# Tuning a minibinder against an AlpA family protein, one swap at a time

The target is an AlpA family phage regulatory protein from Burkholderiales, possibly a single domain of it. The design is a helical minibinder of 92 residues.

Target sequence: MQNEFLRWPRVRQLTGLSRSTVWRLEKNGQFPARRKLSANSVGWSLIELQAWMQSRNAAATQDSHEVVQ

Starting binder: MPLSPEELLRAYAEFMRELRELFDEMARTGNRKLARKAIKLAVSQARRTRDVEATKQVLDSVVESYDGKFDTLIDMIFEELDEVAKELRASQ

Structure prediction before any mutation:
């Protein structure tokens, strides 16, 4: 599948996250980094977003014992 | 000096109206001075209310209306709001 870059409205629709929440997560290294697509537009990789969403699901169930600190 | 809950609600409603007006005009005209005005408006709002997160939430609402048209300006506003948050934490 080709690597598409999604603009904000699709990212919002896929993740359910507000722009301010994505901003905070990106600054903390906890969300796929945006790419500058032009002087006035940014985008996020669909493949990276899908992987991120799957890793959040795995992290949500991780309490069982995948990683013990 | 603290704003009452009613004054806060009015301030956020007016901030939302003014911000939407600036974004609408920028979409229509491309006037670059309006971008700086939008940044200053958001910074002033966050300082006056001492609540950066609520200011960001209003911006989130405005962003939904513009279908990604102002991505870099919105990022600049968030960057400036993060600086205000640092100032507010430091001034305790």
């Amino acid at each position: 599948m080709q690597n598409e870059f999604l603009r904000w409205p699709r990212v919002r629709q896929l993740t359910g996250l507000s722009r301010s929440t994505v901003w905070r997560l990106e600054k903390n290294g906890q969300f796929p980094a945006r790419r500058k697509l032009s002087a006035n537009s940014v985008g996020w990789s669909l493949i990276e977003l899908q992987a991120w969403m799957q890793s959040r699901n795995a992290a949500a169930t991780q309490d069982s014992h995948e990683v013990v600190q | 000096m603290p704003l009452s809950p009613e004054e806060l609600l009015r301030a956020y409603a007016e901030f939302m109206r003014e911000l939407r007006e600036l974004f609408d005009e920028m979409a229509r005209t491309g006037n670059r001075k309006l971008a700086r005005k939008a940044i200053k408006l958001a910074v002033s709002q966050a300082r006056r209310t001492r609540d950066v997160e609520a200011t960001k939430q209003v911006l989130d609402s405005v962003v939904e209306s513009y279908d990604g048209k102002f991505d870099t300006l919105i990022d600049m506003i968030f960057e400036e709001l993060d600086e205000v948050a640092k100032e507010l934490r430091a001034s305790q």

The target's site is rich in positive charge. Its helices present Arg12, Arg19, Ser20, Trp23, Arg24 and Lys27, its loops add Arg7, Ser18, Arg34 and Asn40, and a strand supplies Ser41 and Val42. The binder meets this surface mainly with its third and fourth helices.

Each round makes one swap in the baseline, the best design so far. All structures and outcomes here are computational predictions, not measurements.

## Round 1: Asp60 to glutamate

Incorporating glutamate in place of Asp60 is predicted to reduce affinity sharply. In the baseline, this helix 3 aspartate hydrogen-bonds to the target's Ser18 and Ser20, including the Ser20 backbone. The variant cannot be placed reliably on the target. The charge is the same, so the extra carbon may simply overshoot a short-range hydrogen-bonding arrangement.

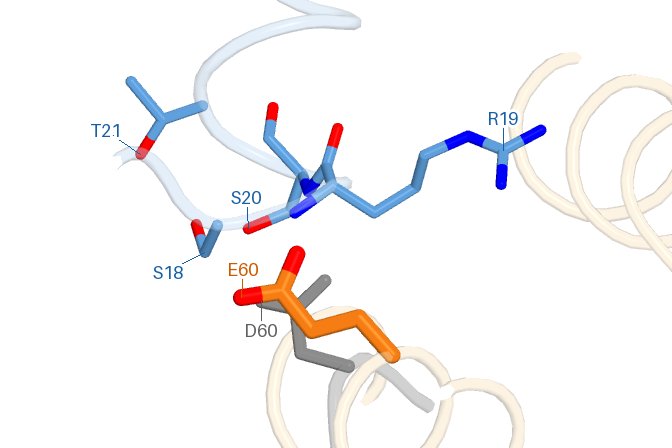
Glutamate (new side chain, orange) in place of Asp60 (old, gray), overlaid on the earlier pose beside target Ser18, Arg19 and Ser20 (blue). Each close-up shows one of several predicted models, with close polar atoms joined by dashes; the text goes by what most predictions agree on, which may be fewer bonds.

## Round 2: Asp75 to tyrosine

For tyrosine in place of Asp75, the affinity forecast is a decline from the baseline. The helix 4 aspartate forms salt bridges with the target's Arg19 and Arg34. Tyrosine lies against both, as well as Trp23, Val42 and Trp44, but has no charge to offer. The binder's Asp60 also trades its Ser18 bond for a salt bridge with Arg19. Broader contact apparently does not repay the lost charge pairing.

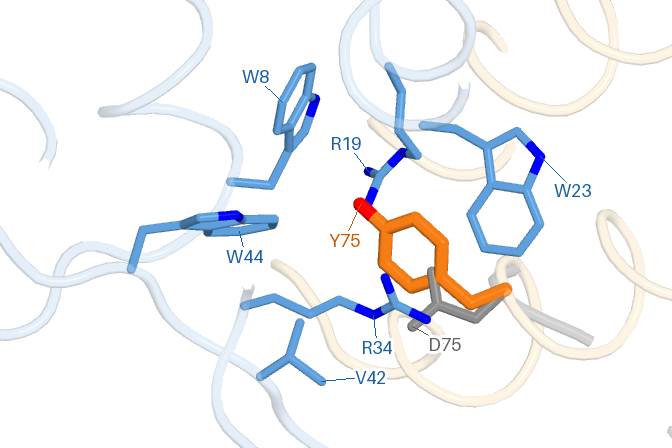
Tyrosine in place of Asp75, among target Arg19, Trp23, Arg34, Val42 and Trp44.

## Round 3: Glu64 to aspartate

Set aspartate in place of Glu64 against the baseline, and predicted binding favors the baseline. Both acids pair with the target's Arg12 from helix 3, and aspartate adds a hydrogen bond to Trp8. Elsewhere contacts come and go, with the binder's Asp71 losing its salt bridge to target Arg7. The shorter side chain may reach Arg12 at some cost to the surrounding fit.

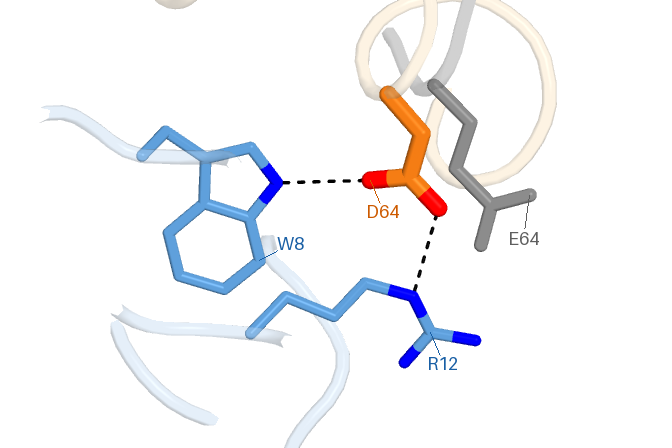
Aspartate in place of Glu64, near target Trp8 and Arg12.

## Round 4: Glu79 to aspartate

Putting aspartate in place of Glu79 is expected to weaken binding. From helix 4, glutamate rests against the target's Trp23 and reaches Lys27 for a salt bridge. Aspartate makes only a hydrogen bond to Trp23, leaving Lys27 to the binder's Asp82, while binder Asp75 ends up near the like-charged target Glu26. Length seems to matter here along with charge.

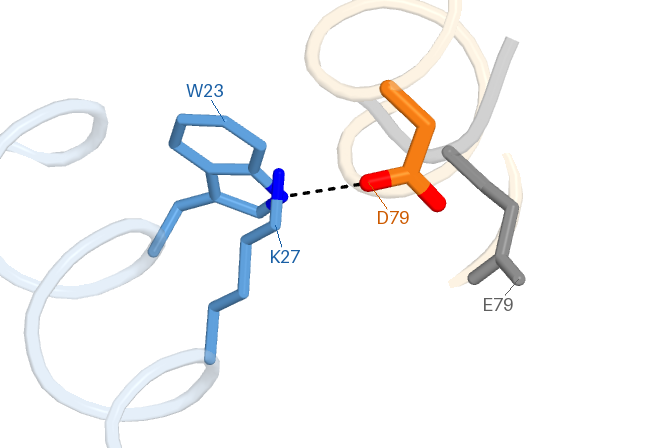
Aspartate in place of Glu79, beside target Trp23 and Lys27.

## Round 5: Asp71 to tyrosine

With tyrosine in place of Asp71, computed affinity falls below the baseline. This helix 4 aspartate bridges the target's Arg7 and Arg19, touches Ser41 and Val42, and hydrogen-bonds to the Val42 backbone. Tyrosine retains only contact with Val42. A bulky, neutral ring is probably a poor substitute for a small acid that serves both the arginines and the strand.

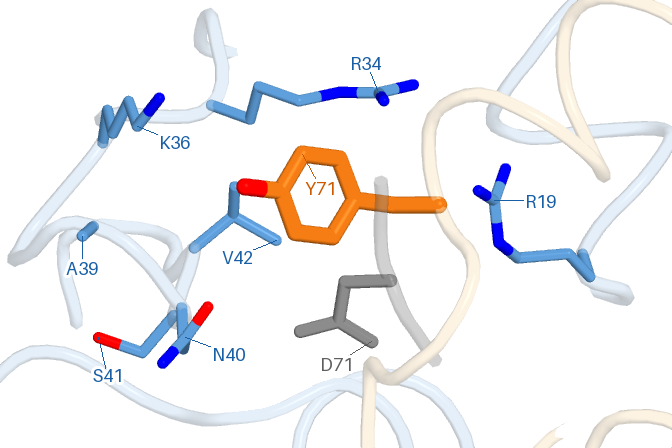
Tyrosine in place of Asp71, near target Arg19, Asn40, Ser41 and Val42.

## Round 6: Thr72 to valine

Valine in place of Thr72 has the advantage over the baseline in predicted binding. Threonine, on helix 4, leans on the target's Asn40 without a hydrogen bond to it. Valine has nearly the same shape, with a methyl for the hydroxyl, and touches both Asn40 and Ser41. A nonpolar group plausibly suits a spot where the hydroxyl has no target partner. Val72 joins the baseline.

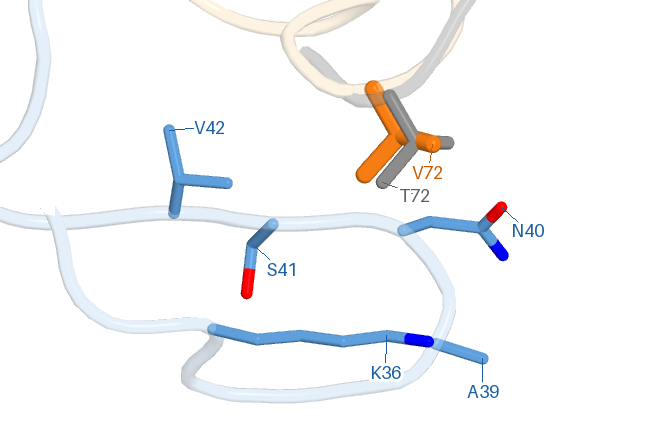
Valine in place of Thr72, beside target Lys36, Asn40 and Ser41.

## Round 7: Phe78 to aspartate

Introducing aspartate in place of Phe78 is predicted to cut affinity heavily. The helix 4 phenylalanine nestles against the target's Arg19, Ser20 and Trp23, and the variant yields no trustworthy binding arrangement. An acid might look attractive beside an arginine, but this patch appears to need the broad face of a ring.

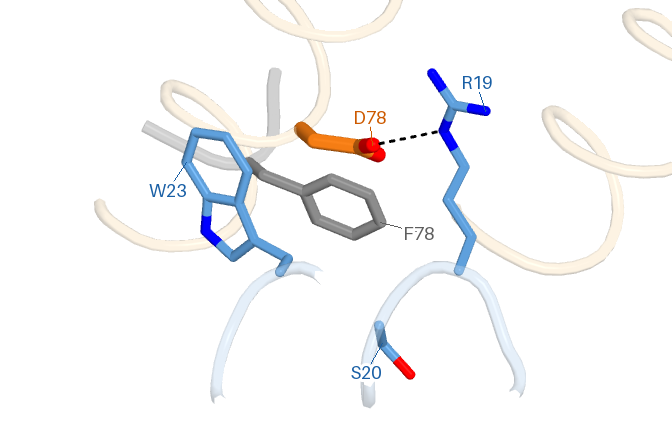
Aspartate in place of Phe78, with target Arg19, Ser20 and Trp23.

## Round 8: Phe78 to tyrosine

The affinity forecast for tyrosine in place of Phe78 is an improvement over the baseline. The ring keeps its contacts with the target's Arg19, Ser20 and Trp23. Nearby, the binder's Glu53 gains a hydrogen bond to Ser20, while Asp60 gives up its serine hydrogen bonds to Ser20 and pairs with Arg19. Since the ring's partners are unchanged, the benefit may come from this rearrangement. Tyr78 is carried forward with Val72.

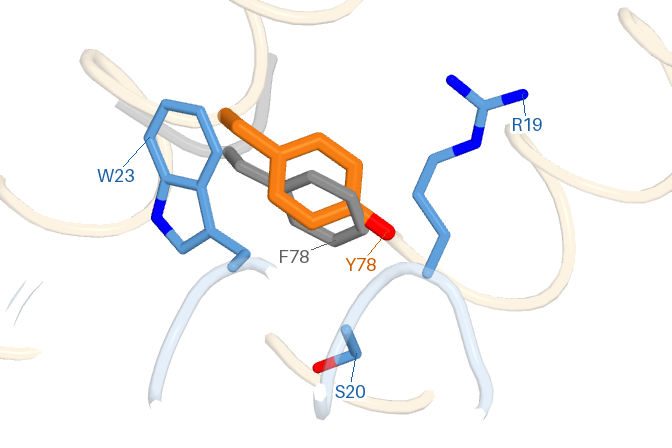
Tyrosine in place of Phe78, against target Arg19, Ser20 and Trp23.

## Round 9: Asp75 to tyrosine, on the updated baseline

Between tyrosine in place of Asp75 and the baseline, predicted binding strongly favors the baseline. Asp75 now touches the target's Trp23 and forms a salt bridge with Arg34. Tyrosine stays against both but cannot form the bridge, and binder Val72 loses a contact with target Lys36. As in round 2, the missing charge is the likely cost.

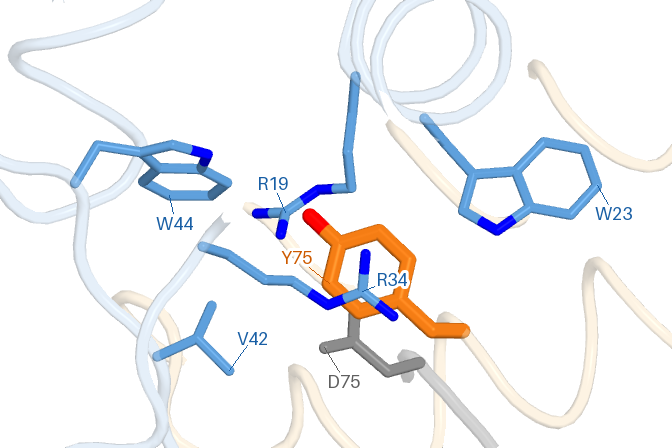
Tyrosine in place of Asp75, near target Arg19, Trp23 and Arg34.

## Round 10: Lys69 to glutamine

Incorporating glutamine in place of Lys69 is expected to reduce affinity. Either residue, in the loop before helix 4, only grazes the target's Asn40. Target Arg19 switches partners from the binder's Asp60 to Asp75, but the contacts offer no clear explanation for the decline.

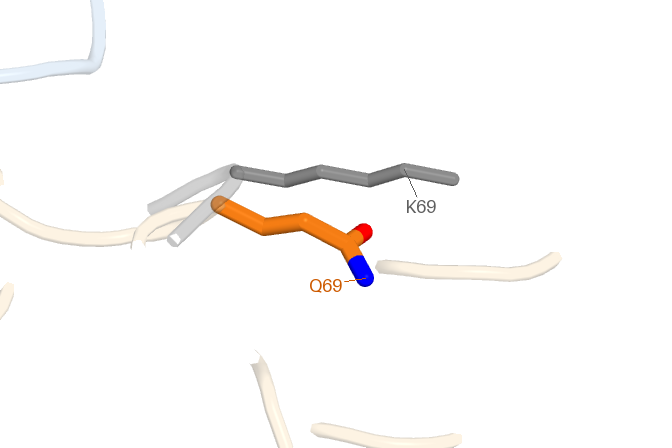
Glutamine in place of Lys69, with no target residue close enough to draw.

## Round 11: Asp82 to valine

For valine in place of Asp82, the computed result is a steep drop in affinity. The aspartate, late in helix 4, hydrogen-bonds to the target's Trp23. Valine's side chain cannot accept a hydrogen bond, and the model finds no dependable placement for the variant. This polar contact may help anchor the helix.

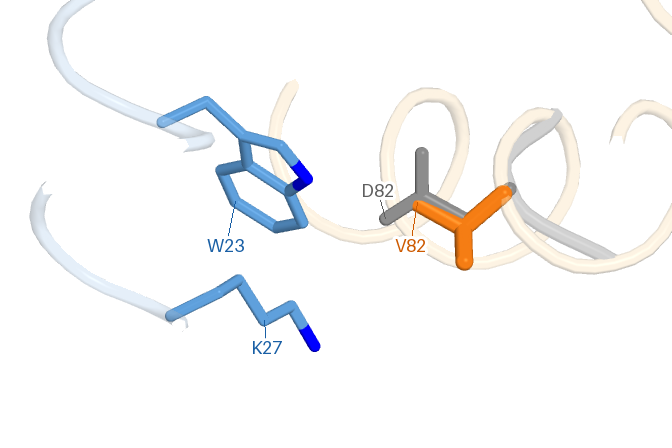
Valine in place of Asp82, overlaid on the earlier pose near target Trp23 and Lys27.

## Round 12: Glu64 to aspartate, on the updated baseline

Compared with aspartate in place of Glu64, the baseline comes out ahead in predicted binding. Glu64 has no persistent target contact at this stage, whereas aspartate forms a salt bridge with the target's Arg12. That gain does not explain the result. One possibility, which also fits round 3, is that aspartate supports a helix less well than glutamate.

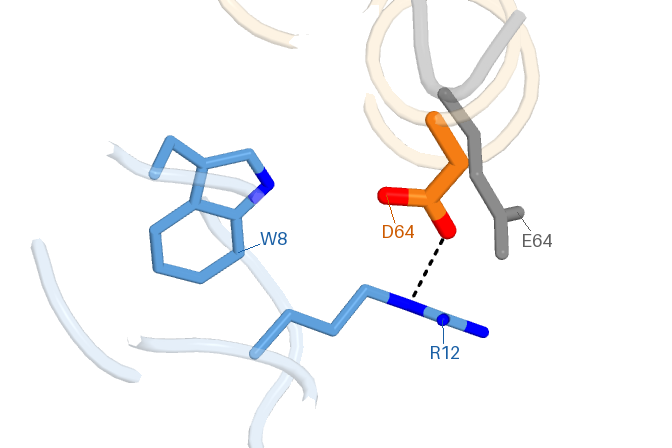
Aspartate in place of Glu64, with the old binder overlaid on the new pose near target Trp8 and Arg12.

## Round 13: Glu53 to tyrosine

Placing tyrosine in place of Glu53 is predicted to weaken binding greatly. The helix 3 glutamate hydrogen-bonds to the target's Ser20, while tyrosine finds no lasting partner. The binder's Asp60 returns to Ser18 and Ser20 but loses its salt bridge with Arg19. The swap seems to undo the network that appears in round 8, and it removes an acid near target Arg24.

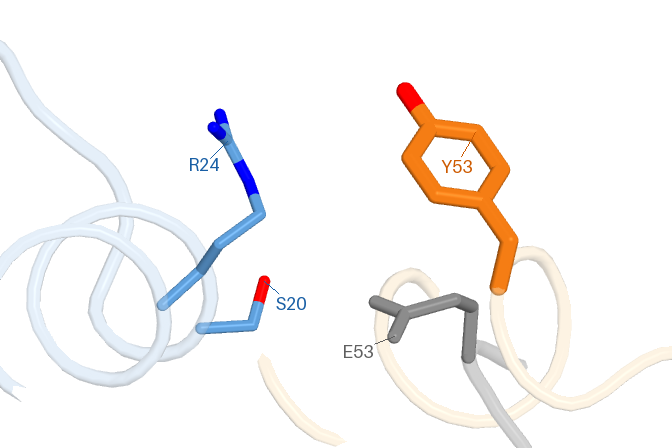
Tyrosine in place of Glu53, near target Ser20 and Arg24.

## Round 14: Glu79 to glycine

With glycine in place of Glu79, modelled affinity declines far below the baseline. Glutamate's contact with the target's Trp23 dwindles to almost nothing, and its salt bridge with Lys27 disappears. Glycine also tends to destabilize helices. Together with round 4, this suggests that the position needs a side chain with reach.

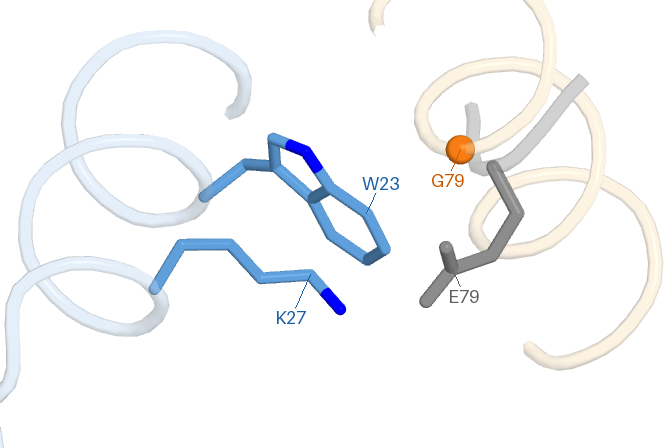
Glycine in place of Glu79, beside target Trp23 and Lys27.

## Round 15: Asp71 to glutamine

Glutamine in place of Asp71 trails the baseline by a wide margin in predicted binding. Aspartate pairs with the target's Arg7 and hydrogen-bonds to the backbone at Asn40 and Val42. Glutamine touches Val42 and hydrogen-bonds to Arg19, but loses those links, and binder Gly68 lets go of Arg7. With tyrosine also faring worse here, polarity alone seems no substitute for a compact acid.

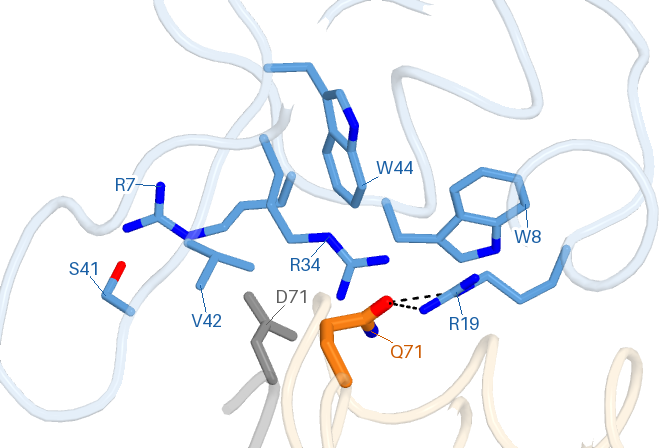
Glutamine in place of Asp71, among target Arg7, Arg19, Ser41 and Val42.

## Round 16: Lys56 to methionine

Incorporating methionine in place of Lys56 is predicted to boost affinity. The helix 3 lysine only brushes the target's Ser20 and Trp23, whereas methionine settles against both. The binder shifts, bringing its Val52 and Glu53 onto Trp23 and Glu53 against Arg24, while the Glu53 bond to Ser20 and the Asp60 bridge to Arg19 are lost.

A flexible, nonpolar chain probably suits the tryptophan ring, and removing a positive charge may help on so basic a surface. Met56 joins Val72 and Tyr78 in the baseline.

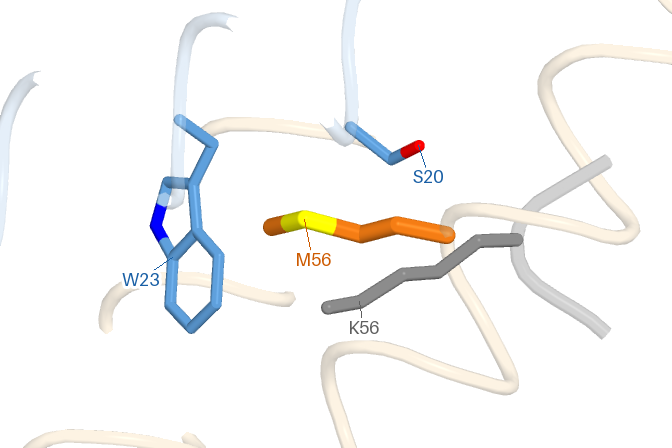
Methionine in place of Lys56, beside target Ser20 and Trp23.

## Round 17: Lys86 to tyrosine

The affinity forecast for tyrosine in place of Lys86 is a large decline from the baseline. Neither residue makes sustained contact with the target from this spot on helix 4. Even so, the binder repositions, and its Val52 and Glu53 come away from target Trp23. Losing that packing may be the cost, but the contacts do not show why this swap causes it.

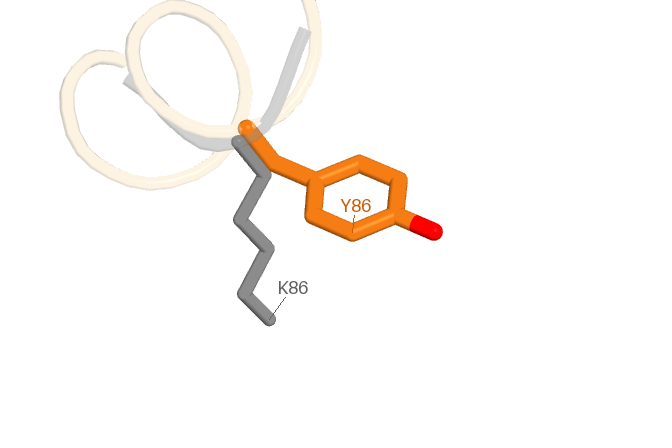
Tyrosine in place of Lys86, with the old binder overlaid on the new pose and no target residue close enough to draw.

## Round 18: Tyr78 to glutamine

Weigh glutamine in place of Tyr78 against the baseline, and predicted binding is heavily on the baseline's side. Tyrosine now lies against the target's Arg19, and with glutamine the complex cannot be modelled with confidence. Like aspartate in round 7, glutamine lacks a ring, which strengthens the case for an aromatic residue here.

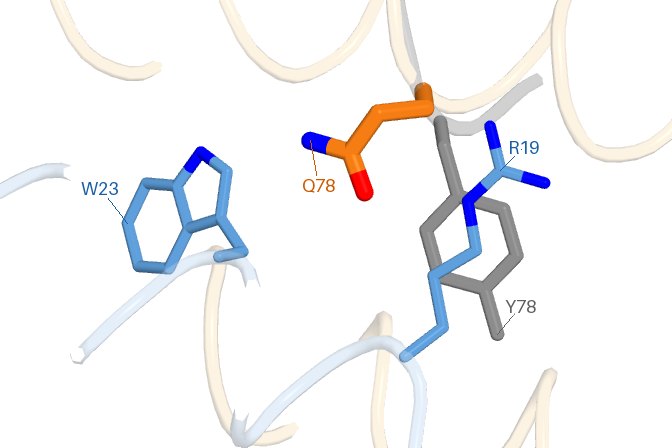
Glutamine in place of Tyr78, overlaid on the earlier pose near target Arg19 and Trp23.

## Round 19: Asp82 to valine, on the updated baseline

Introducing valine in place of Asp82 is expected to lower affinity substantially. Asp82 now forms salt bridges with the target's Lys27 and Arg34 as well as its hydrogen bond to Trp23. Valine merely touches Trp23, and the binder moves, pulling its Val52 and Glu53 off that ring. As in round 11, this position appears to depend on polar bonds that valine cannot make.

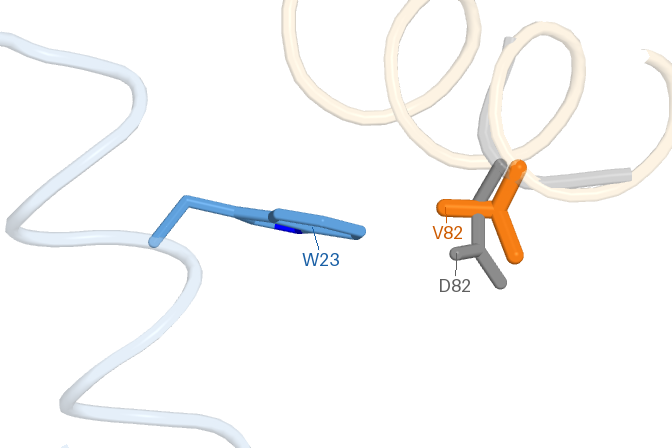
Valine in place of Asp82, with the old binder overlaid on the new pose beside target Trp23.

## What this target wants from a binder

The best design is the one from round 16, carrying Met56, Val72 and Tyr78. Its interface is modelled with confidence, and it is predicted to bind far better than the starting design.

Final binder: MPLSPEELLRAYAEFMRELRELFDEMARTGNRKLARKAIKLAVSQARRTRDVEATMQVLDSVVESYDGKFDVLIDMIYEELDEVAKELRASQ

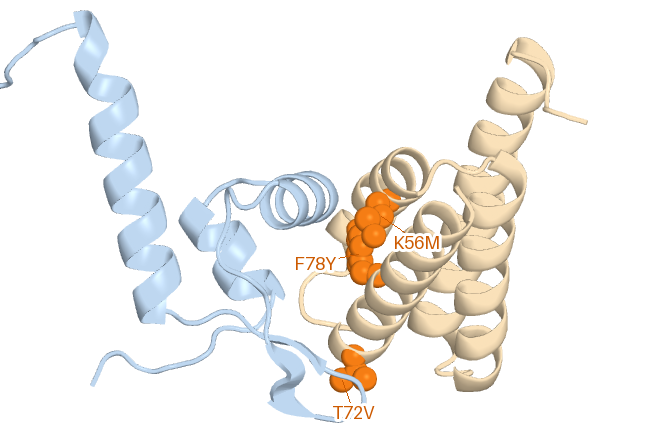
The final complex, with the target in pale blue, the binder in pale orange and side chains that differ from the start as orange spheres.

The predictions favor acids of the appropriate length facing the target's basic residues. In the final model, the binder's Asp75 pairs with Arg7 and Arg19, Glu79 with Arg34, Asp82 with Lys27 and Arg34, Glu53 with Arg24, and Glu64 and Asp67 with Arg12. Binder Asp60 hydrogen-bonds to target Ser20. Aspartate is preferred at 60 and glutamate at 64 and 79. Asp71 is not among the final contacts, though both earlier replacements for it lower predicted affinity.

Among those charges, the predictions favor well-placed packing: an aromatic ring at binder position 78, preferably tyrosine, against target Arg19, methionine at 56 against Ser20 and Trp23, and valine at 72 against Asn40. Trp23 is a hub, also meeting the binder's Val52, Glu53, Asp82 and Ala85.

They disfavor trading interface acids for neutral residues, even ones that touch more of the target, and removing the ring at 78. They also favor leaving the binder's Lys69 and Lys86 alone, although neither makes much contact with the target.